Side-chain changes in a minibinder against the endonuclease VapC

The target is VapC from Burkholderiales, a tRNA(fMet)-specific endonuclease. The site is mostly helical, with some loops, and combines an acidic region, a hydrophobic stretch and a helix carrying basic and aromatic side chains.

Target sequence: MTELVPGIVLDTNIVLDLLVFKDPLTLPLCEALETGQLRWLSTDAMREELDRVLAYPQIAKRLAFYGLDPQDVLAARDAWVLTVDPAPKAPVTCKDPDDQRFIDLAVAHRCLVLSKDHAVLSMAKRLLALGASARAAI

The starting binder, 69 residues long: SENRILYEFFIRLSREYGVAVEIGDGEYTFSDPDPEVARLARRAYKYRKTDPERFERAFSELLDLLFAR

Every structure here, and every gain, loss or tie, is a computational estimate rather than a measurement.

The binder starts out using mainly helices 1 and 3. On helix 1, R4 and R12 reach target aspartates, while I5, L6 and F9 cover a surface that includes the target's F21, V53, Y56 and I59. Helix 3 lies along the target's Q58, K61, R62 and F65. Each step makes one change to the incumbent, meaning the best design so far, and is judged against it. Changes always refer to binder positions.

Step 1 is L63→N, in helix 3, where the leucine rests against the target's Q58 and K61. The predicted interface after this change is much less stable. No reliable bound arrangement emerges, so there are no new contacts to read. Asparagine may give up the leucine's packing while being too short to reach a polar partner.

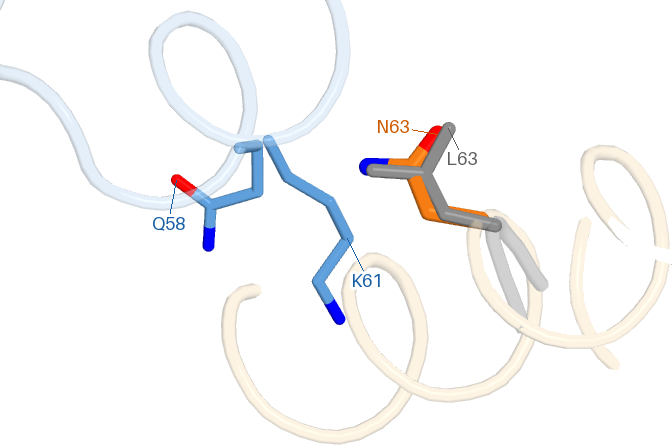
L63→N overlaid on the incumbent's pose, with the old side chain in gray, the new one in orange and the target's Q58 and K61 in blue. The close-ups each come from a single predicted structure, whose polar contacts are dashed; only those that persist from model to model count as bonds in the text.

Step 2 is E2→H, at the beginning of helix 1. The glutamate forms a salt bridge with the target's R52 and a hydrogen bond to its Y56. Here's what the change does to this binder: it sharply lowers predicted affinity. The variant cannot be placed on the target with confidence. A fairly short, rigid ring may fit poorly here, though that is a guess.

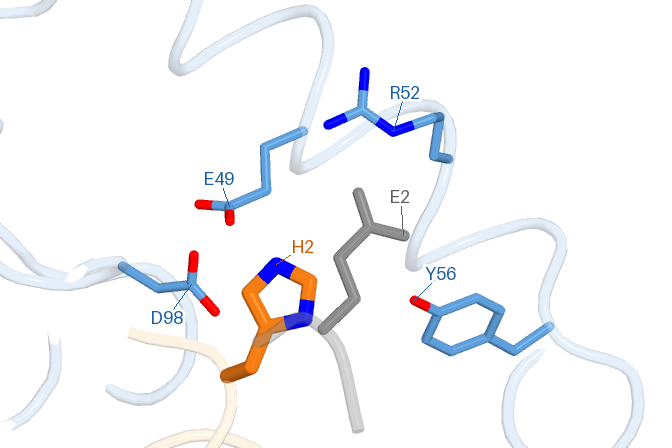
E2→H overlaid on the incumbent's pose, near the target's E49, R52, Y56 and D98.

Step 3, L63→Q, again replaces the leucine lying against the target's Q58 and K61. Think of it as a large upgrade to predicted binding. Glutamine keeps that packing and adds a hydrogen bond to the backbone of target Q58, while binder S60 gains a backbone hydrogen bond with target K61. Being one methylene longer than asparagine probably lets glutamine pack and still deliver its amide to the backbone. This variant becomes the incumbent.

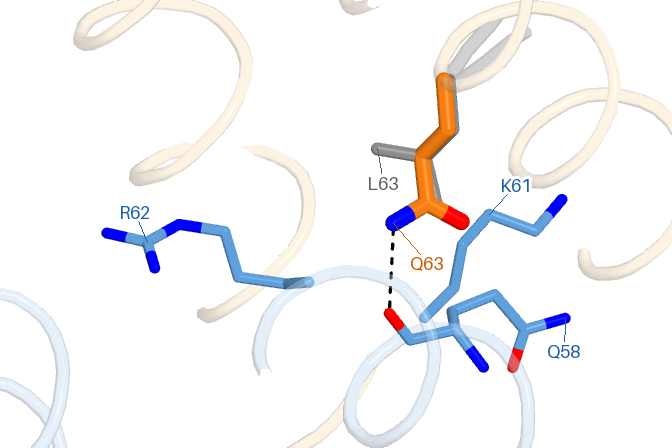
L63→Q with the target's Q58, K61 and R62.

Step 4 is Q63→R, exchanging the glutamine that bonds to the backbone of target Q58. As long as arginine is included, the binder is expected to fall far short of the incumbent. No dependable complex is predicted. Arginine may be too long for the space, and it would bring positive charge close to the target's K61 and R62. The glutamine stays.

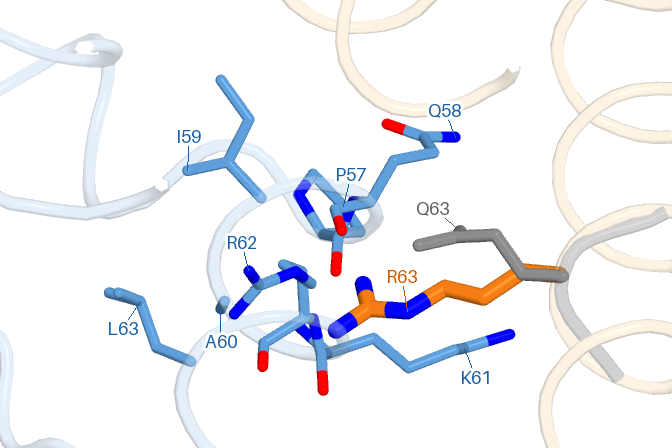
Q63→R overlaid on the incumbent's pose, beside the target segment that includes Q58, K61 and R62.

Step 5 is F9→S, in the middle of helix 1, where the ring sits among the target's L16, F21, I59 and R62. As a result of this change, predicted affinity is lost. Serine reaches only target F21, and binder S1, I5 and E8 lose their contacts with target D98, E49 and N13, respectively. The likely cause is that a small polar residue leaves the hydrophobic patch unfilled and the helix less well seated.

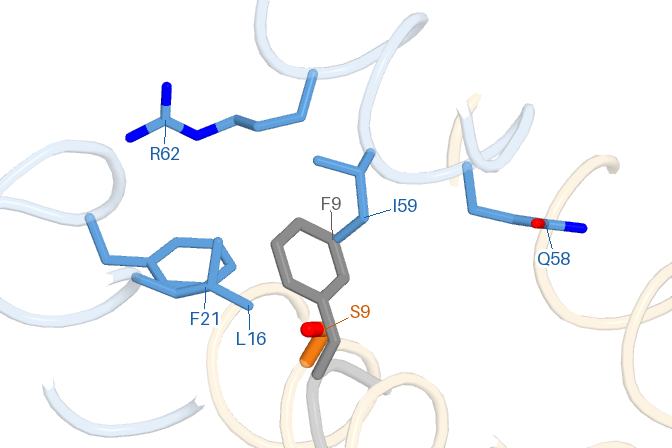
F9→S among the target's L16, F21, Q58, I59 and R62.

Step 6 is E16→K. This helix 1 glutamate lies against the target's F21 and forms a salt bridge with its R62. The modelled interface afterward is far less stable. Lysine still touches target F21 but puts a positive charge beside R62, and binder S60 trades a hydrogen bond to target Q58 for one to K61. Turning attraction into repulsion is the simplest explanation.

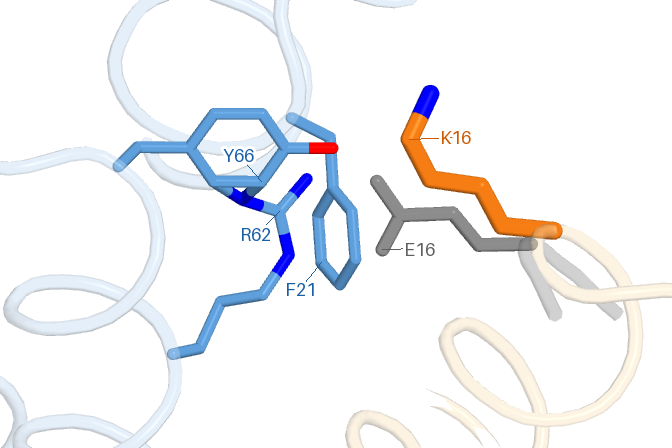
E16→K with the target's F21, R62 and Y66.

Step 7 is F67→L, near the end of helix 3, where the phenylalanine contacts the target's K61, R62 and F65. Here's what that does in the prediction: it lowers affinity a great deal. Leucine keeps target K61 and F65 but misses R62, and further back along the helix binder E56 and S60 lose some contact too. Hydrophobicity alone seems insufficient, and the reach and flat face of the ring probably matter.

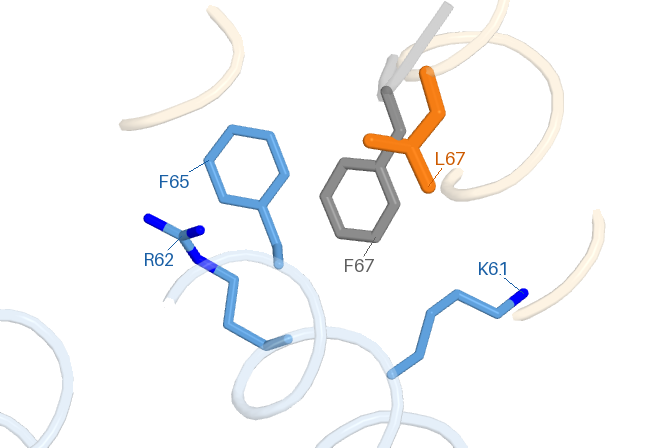
F67→L with the target's K61, R62 and F65.

Step 8 is E2→R. In the incumbent, the glutamate pairs with the target's R52 and hydrogen bonds to its Y56, while also sitting near its acidic E49. Think of this change as an upgrade to modelled binding. Arginine lies against target Y56 without either polar bond, and binder I5 shifts its packing from target E49 to Y56.

Relief of the repulsion with target E49 may help, but histidine also removes the negative charge and fares badly, albeit on the starting design. Arginine's long, flexible chain against the tyrosine is therefore likely to be part of the benefit. The incumbent now carries E2→R/L63→Q.

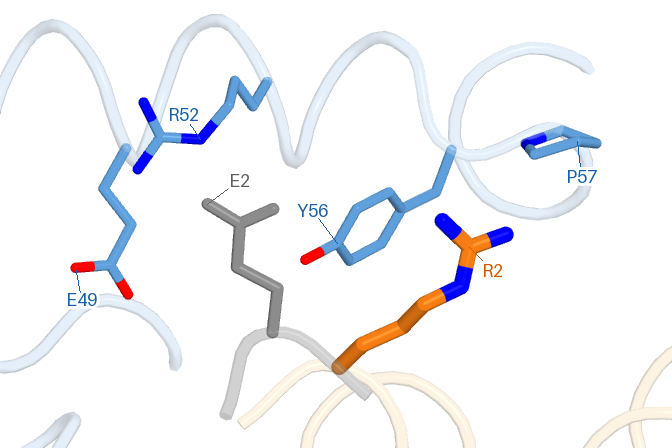
E2→R with the target's E49, R52, Y56 and P57.

Step 9 is R12→K. This helix 1 arginine forms salt bridges with the target's D17 and D23, leans on its F21 and D23, and lies near its like-charged K116. With lysine included, the binder is predicted to track the incumbent closely. The salt bridges and the contact with target F21 survive, suggesting that either long cation can do the job. A tie does not displace the incumbent, so arginine stays.

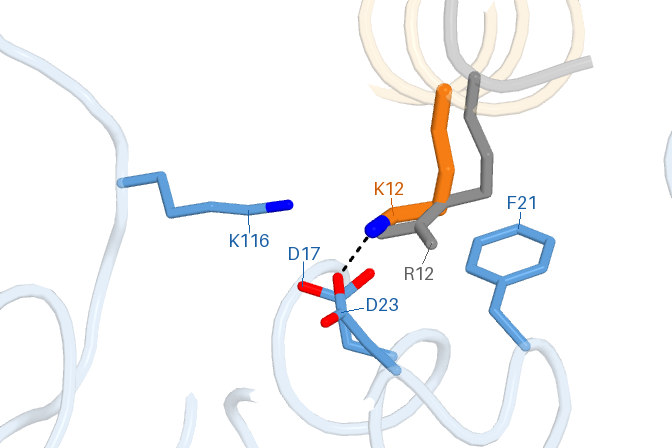
R12→K with the target's D17, F21, D23 and K116.

Step 10, R12→Y, puts an aromatic ring in place of the same arginine, the partner of target D17 and D23. As a result, much of the predicted affinity is lost. The variant has no trustworthy placement on the target. Read alongside the lysine result, this suggests that the position needs positive charge and flexibility, and tyrosine offers neither.

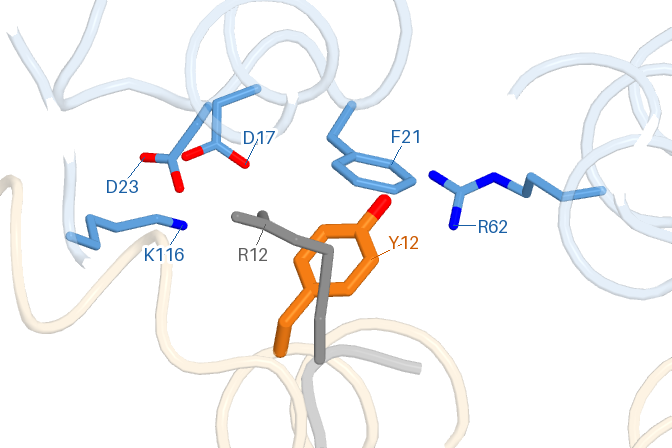
R12→Y overlaid on the incumbent's pose, near the target's D17, F21, D23, R62 and K116.

Step 11 is R4→Y, early in helix 1, where the arginine makes salt bridges with the target's D96, D99 and D117. The computed interface comes out much less stable. Tyrosine settles against the target's N13, K116 and D117 and hydrogen bonds to the K116 backbone, while binder R12 stops packing against target D23. Either the missing charge or the bulky ring could be responsible, and this step alone cannot separate them.

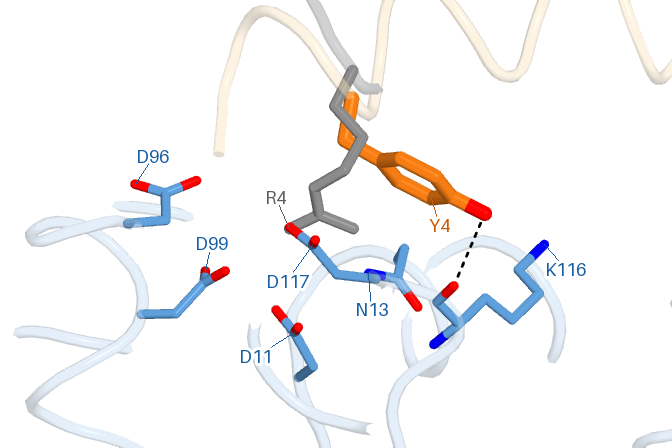
R4→Y with the target's D11, N13, D96, D99, K116 and D117.

Step 12 is F67→E, replacing the ring that spans the target's K61, R62 and F65. Here's what glutamate does to this binder: it cuts expected affinity steeply. The prediction yields no convincing bound structure. An acid might look like a match for a lysine and an arginine, but those target residues seem to contribute here as a packing surface for the ring.

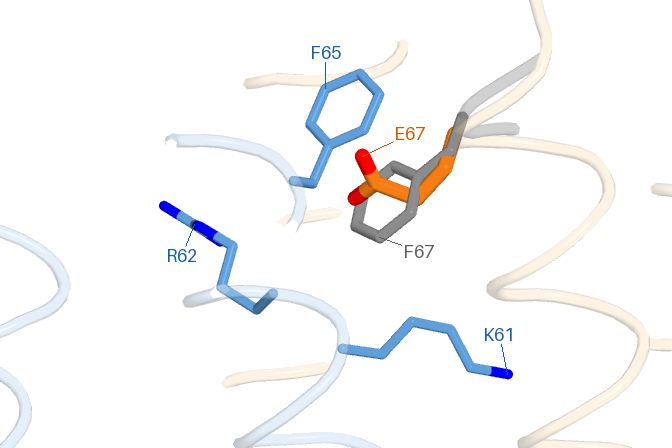
F67→E overlaid on the incumbent's pose, beside the target's K61, R62 and F65.

Step 13 is F59→L, at a helix 3 phenylalanine whose only target contact is Q58. Think of it as neutral for predicted binding. Leucine makes the same contact, so aromatic character appears dispensable here, in contrast to binder position 67. The incumbent keeps its phenylalanine.

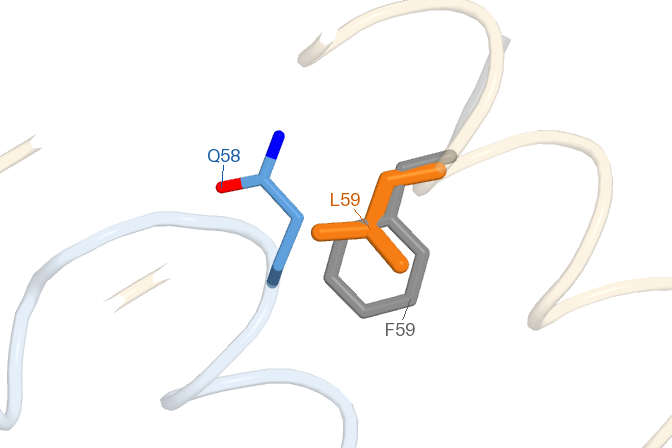
F59→L with the target's Q58.

Step 14 is E56→L, also in helix 3, where the glutamate has a backbone hydrogen bond with the target's Q58. As long as this leucine is present, the binder is predicted to underperform the incumbent by a wide margin. Leucine only grazes target Q58 and the hydrogen bond is gone. Over in helix 1, binder I5 loses target Y56 and binder L6 loses target Q58, so the glutamate may help position both helices.

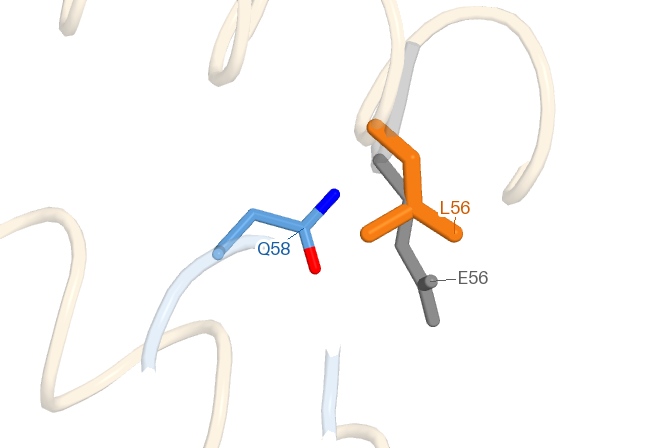
E56→L with the target's Q58.

Step 15, R4→Q, returns to the arginine paired with the target's D96, D99 and D117. Predicted affinity is neither appreciably gained nor lost as a result. Glutamine rests against target D117 with no salt bridges, and binder E8 picks up contact with target K116. Those bridges seem to be worth less than they look, perhaps because stripping water from charged groups is costly. The tyrosine result is then more likely a matter of shape than of charge. The incumbent is unchanged.

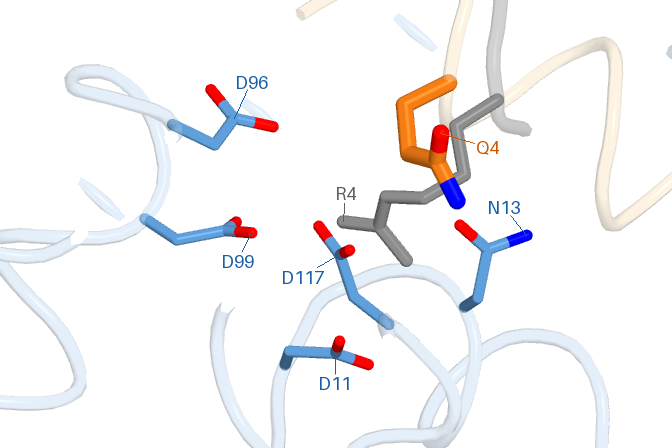
R4→Q with the target's D11, N13, D96, D99 and D117.

Step 16 is F9→Y. In the current incumbent, this ring contacts the target's F21, Q58, I59 and R62. The interface after the change is predicted to be more stable. Tyrosine touches the same residues and shows no new hydrogen bond, so the contacts do not explain the gain. It keeps the bulk that serine lacks, and its hydroxyl may suit the polar rim of the patch. The incumbent becomes E2→R/F9→Y/L63→Q.

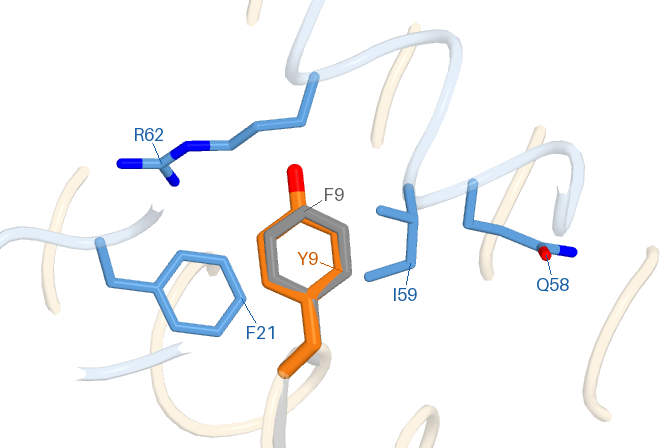
F9→Y with the target's F21, Q58, I59 and R62.

Step 17 is S60→T. This helix 3 serine hydrogen bonds to the target's Q58 and has a backbone hydrogen bond with its K61. Here's what the added methyl group does: it leaves computed affinity about where it is. Threonine keeps the bond to target Q58 and drops the one with K61, while binder E56 swaps its backbone bond with target Q58 for a side-chain one. These small shifts may balance out, and serine is retained.

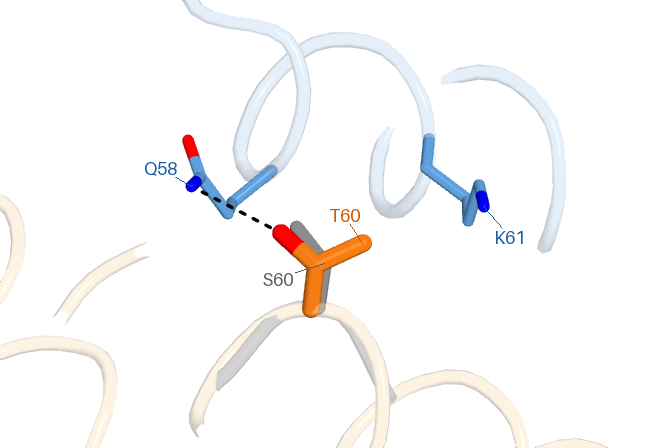
S60→T with the target's Q58 and K61.

Step 18 is D64→Q, at the helix 3 aspartate that forms a salt bridge with the target's K61. Think of this as a neutral change for modelled binding. Glutamine hardly reaches target K61, and binder S60 also loses its backbone bond with that lysine. The charge pair probably adds little, as is common for salt bridges near solvent. The change is not carried forward.

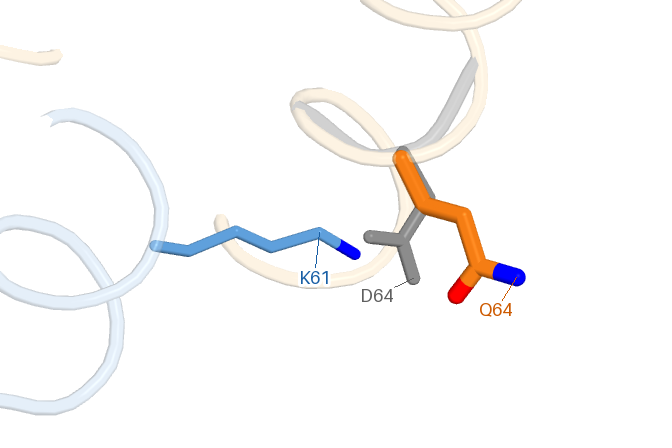
D64→Q with the target's K61.

Step 19 is Q63→H, replacing the glutamine that lies against the target's Q58 and K61 and bonds to the Q58 backbone. With histidine included, the binder is expected to underperform the incumbent. Histidine reproduces those contacts, but binder L6 loses target I59, and binder E56 and S60 lose their backbone bonds with target Q58 and K61. The rigid ring may satisfy its own hydrogen bond at the expense of the surrounding fit.

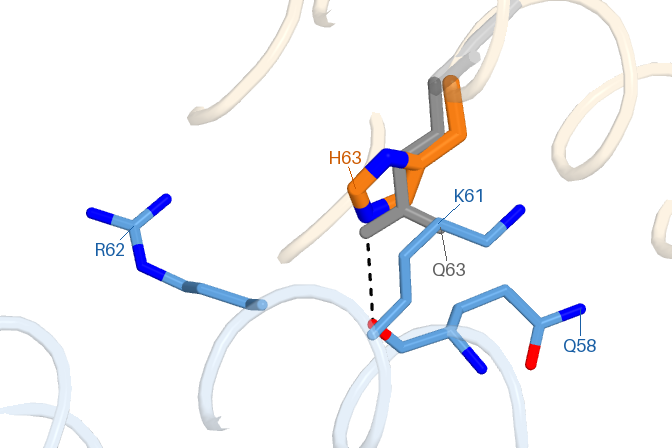
Q63→H with the target's Q58, K61 and R62.

The best design of the series is E2→R/F9→Y/L63→Q. Its predicted binding is far better than that of the starting binder, and its interface is modelled with confidence.

Its sequence: SRNRILYEYFIRLSREYGVAVEIGDGEYTFSDPDPEVARLARRAYKYRKTDPERFERAFSELQDLLFAR

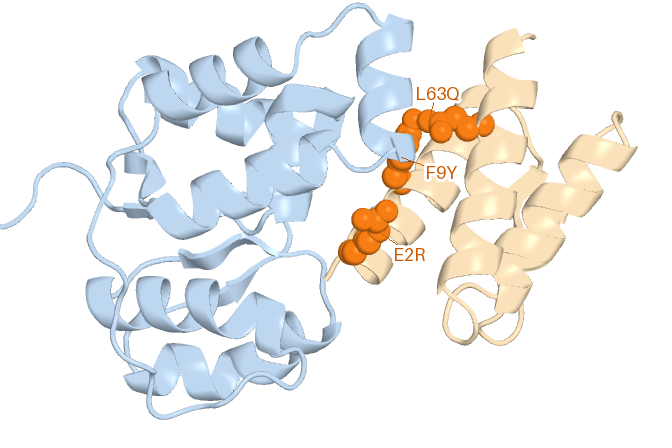
The whole final complex, with the target in pale blue, the binder in pale orange and the side chains that differ from the start as orange spheres.

So what does this target want? On binder helix 1, the predictions favor an aromatic residue at position 9, tyrosine ahead of phenylalanine, over the target's F21, I59 and R62. Next to it they favor matched charges: arginine or lysine at 12 for target D17 and D23, and glutamate at 16 for target R62. At binder position 2, arginine lying against target Y56 is the best of the residues tried.

On helix 3, they favor glutamine at 63, which seems to have the length and flexibility to pack while bonding to the backbone of target Q58. They also favor glutamate at 56, beside that same target residue, and phenylalanine at 67, across target K61, R62 and F65. There is more latitude elsewhere in the binder, since glutamine at 4 or 64, leucine at 59 and threonine at 60 are each about neutral when tried singly.

The predictions argue against a small polar residue at binder position 9, tyrosine at 4 or 12, histidine at 2, positive charge at 16, leucine at 56, and leucine or glutamate at 67. At 63, leucine, asparagine, arginine and histidine all trail glutamine. Salt bridges are best judged individually, because those at binder positions 12 and 16 appear to matter, while those at 4 and 64 can each go at little predicted cost.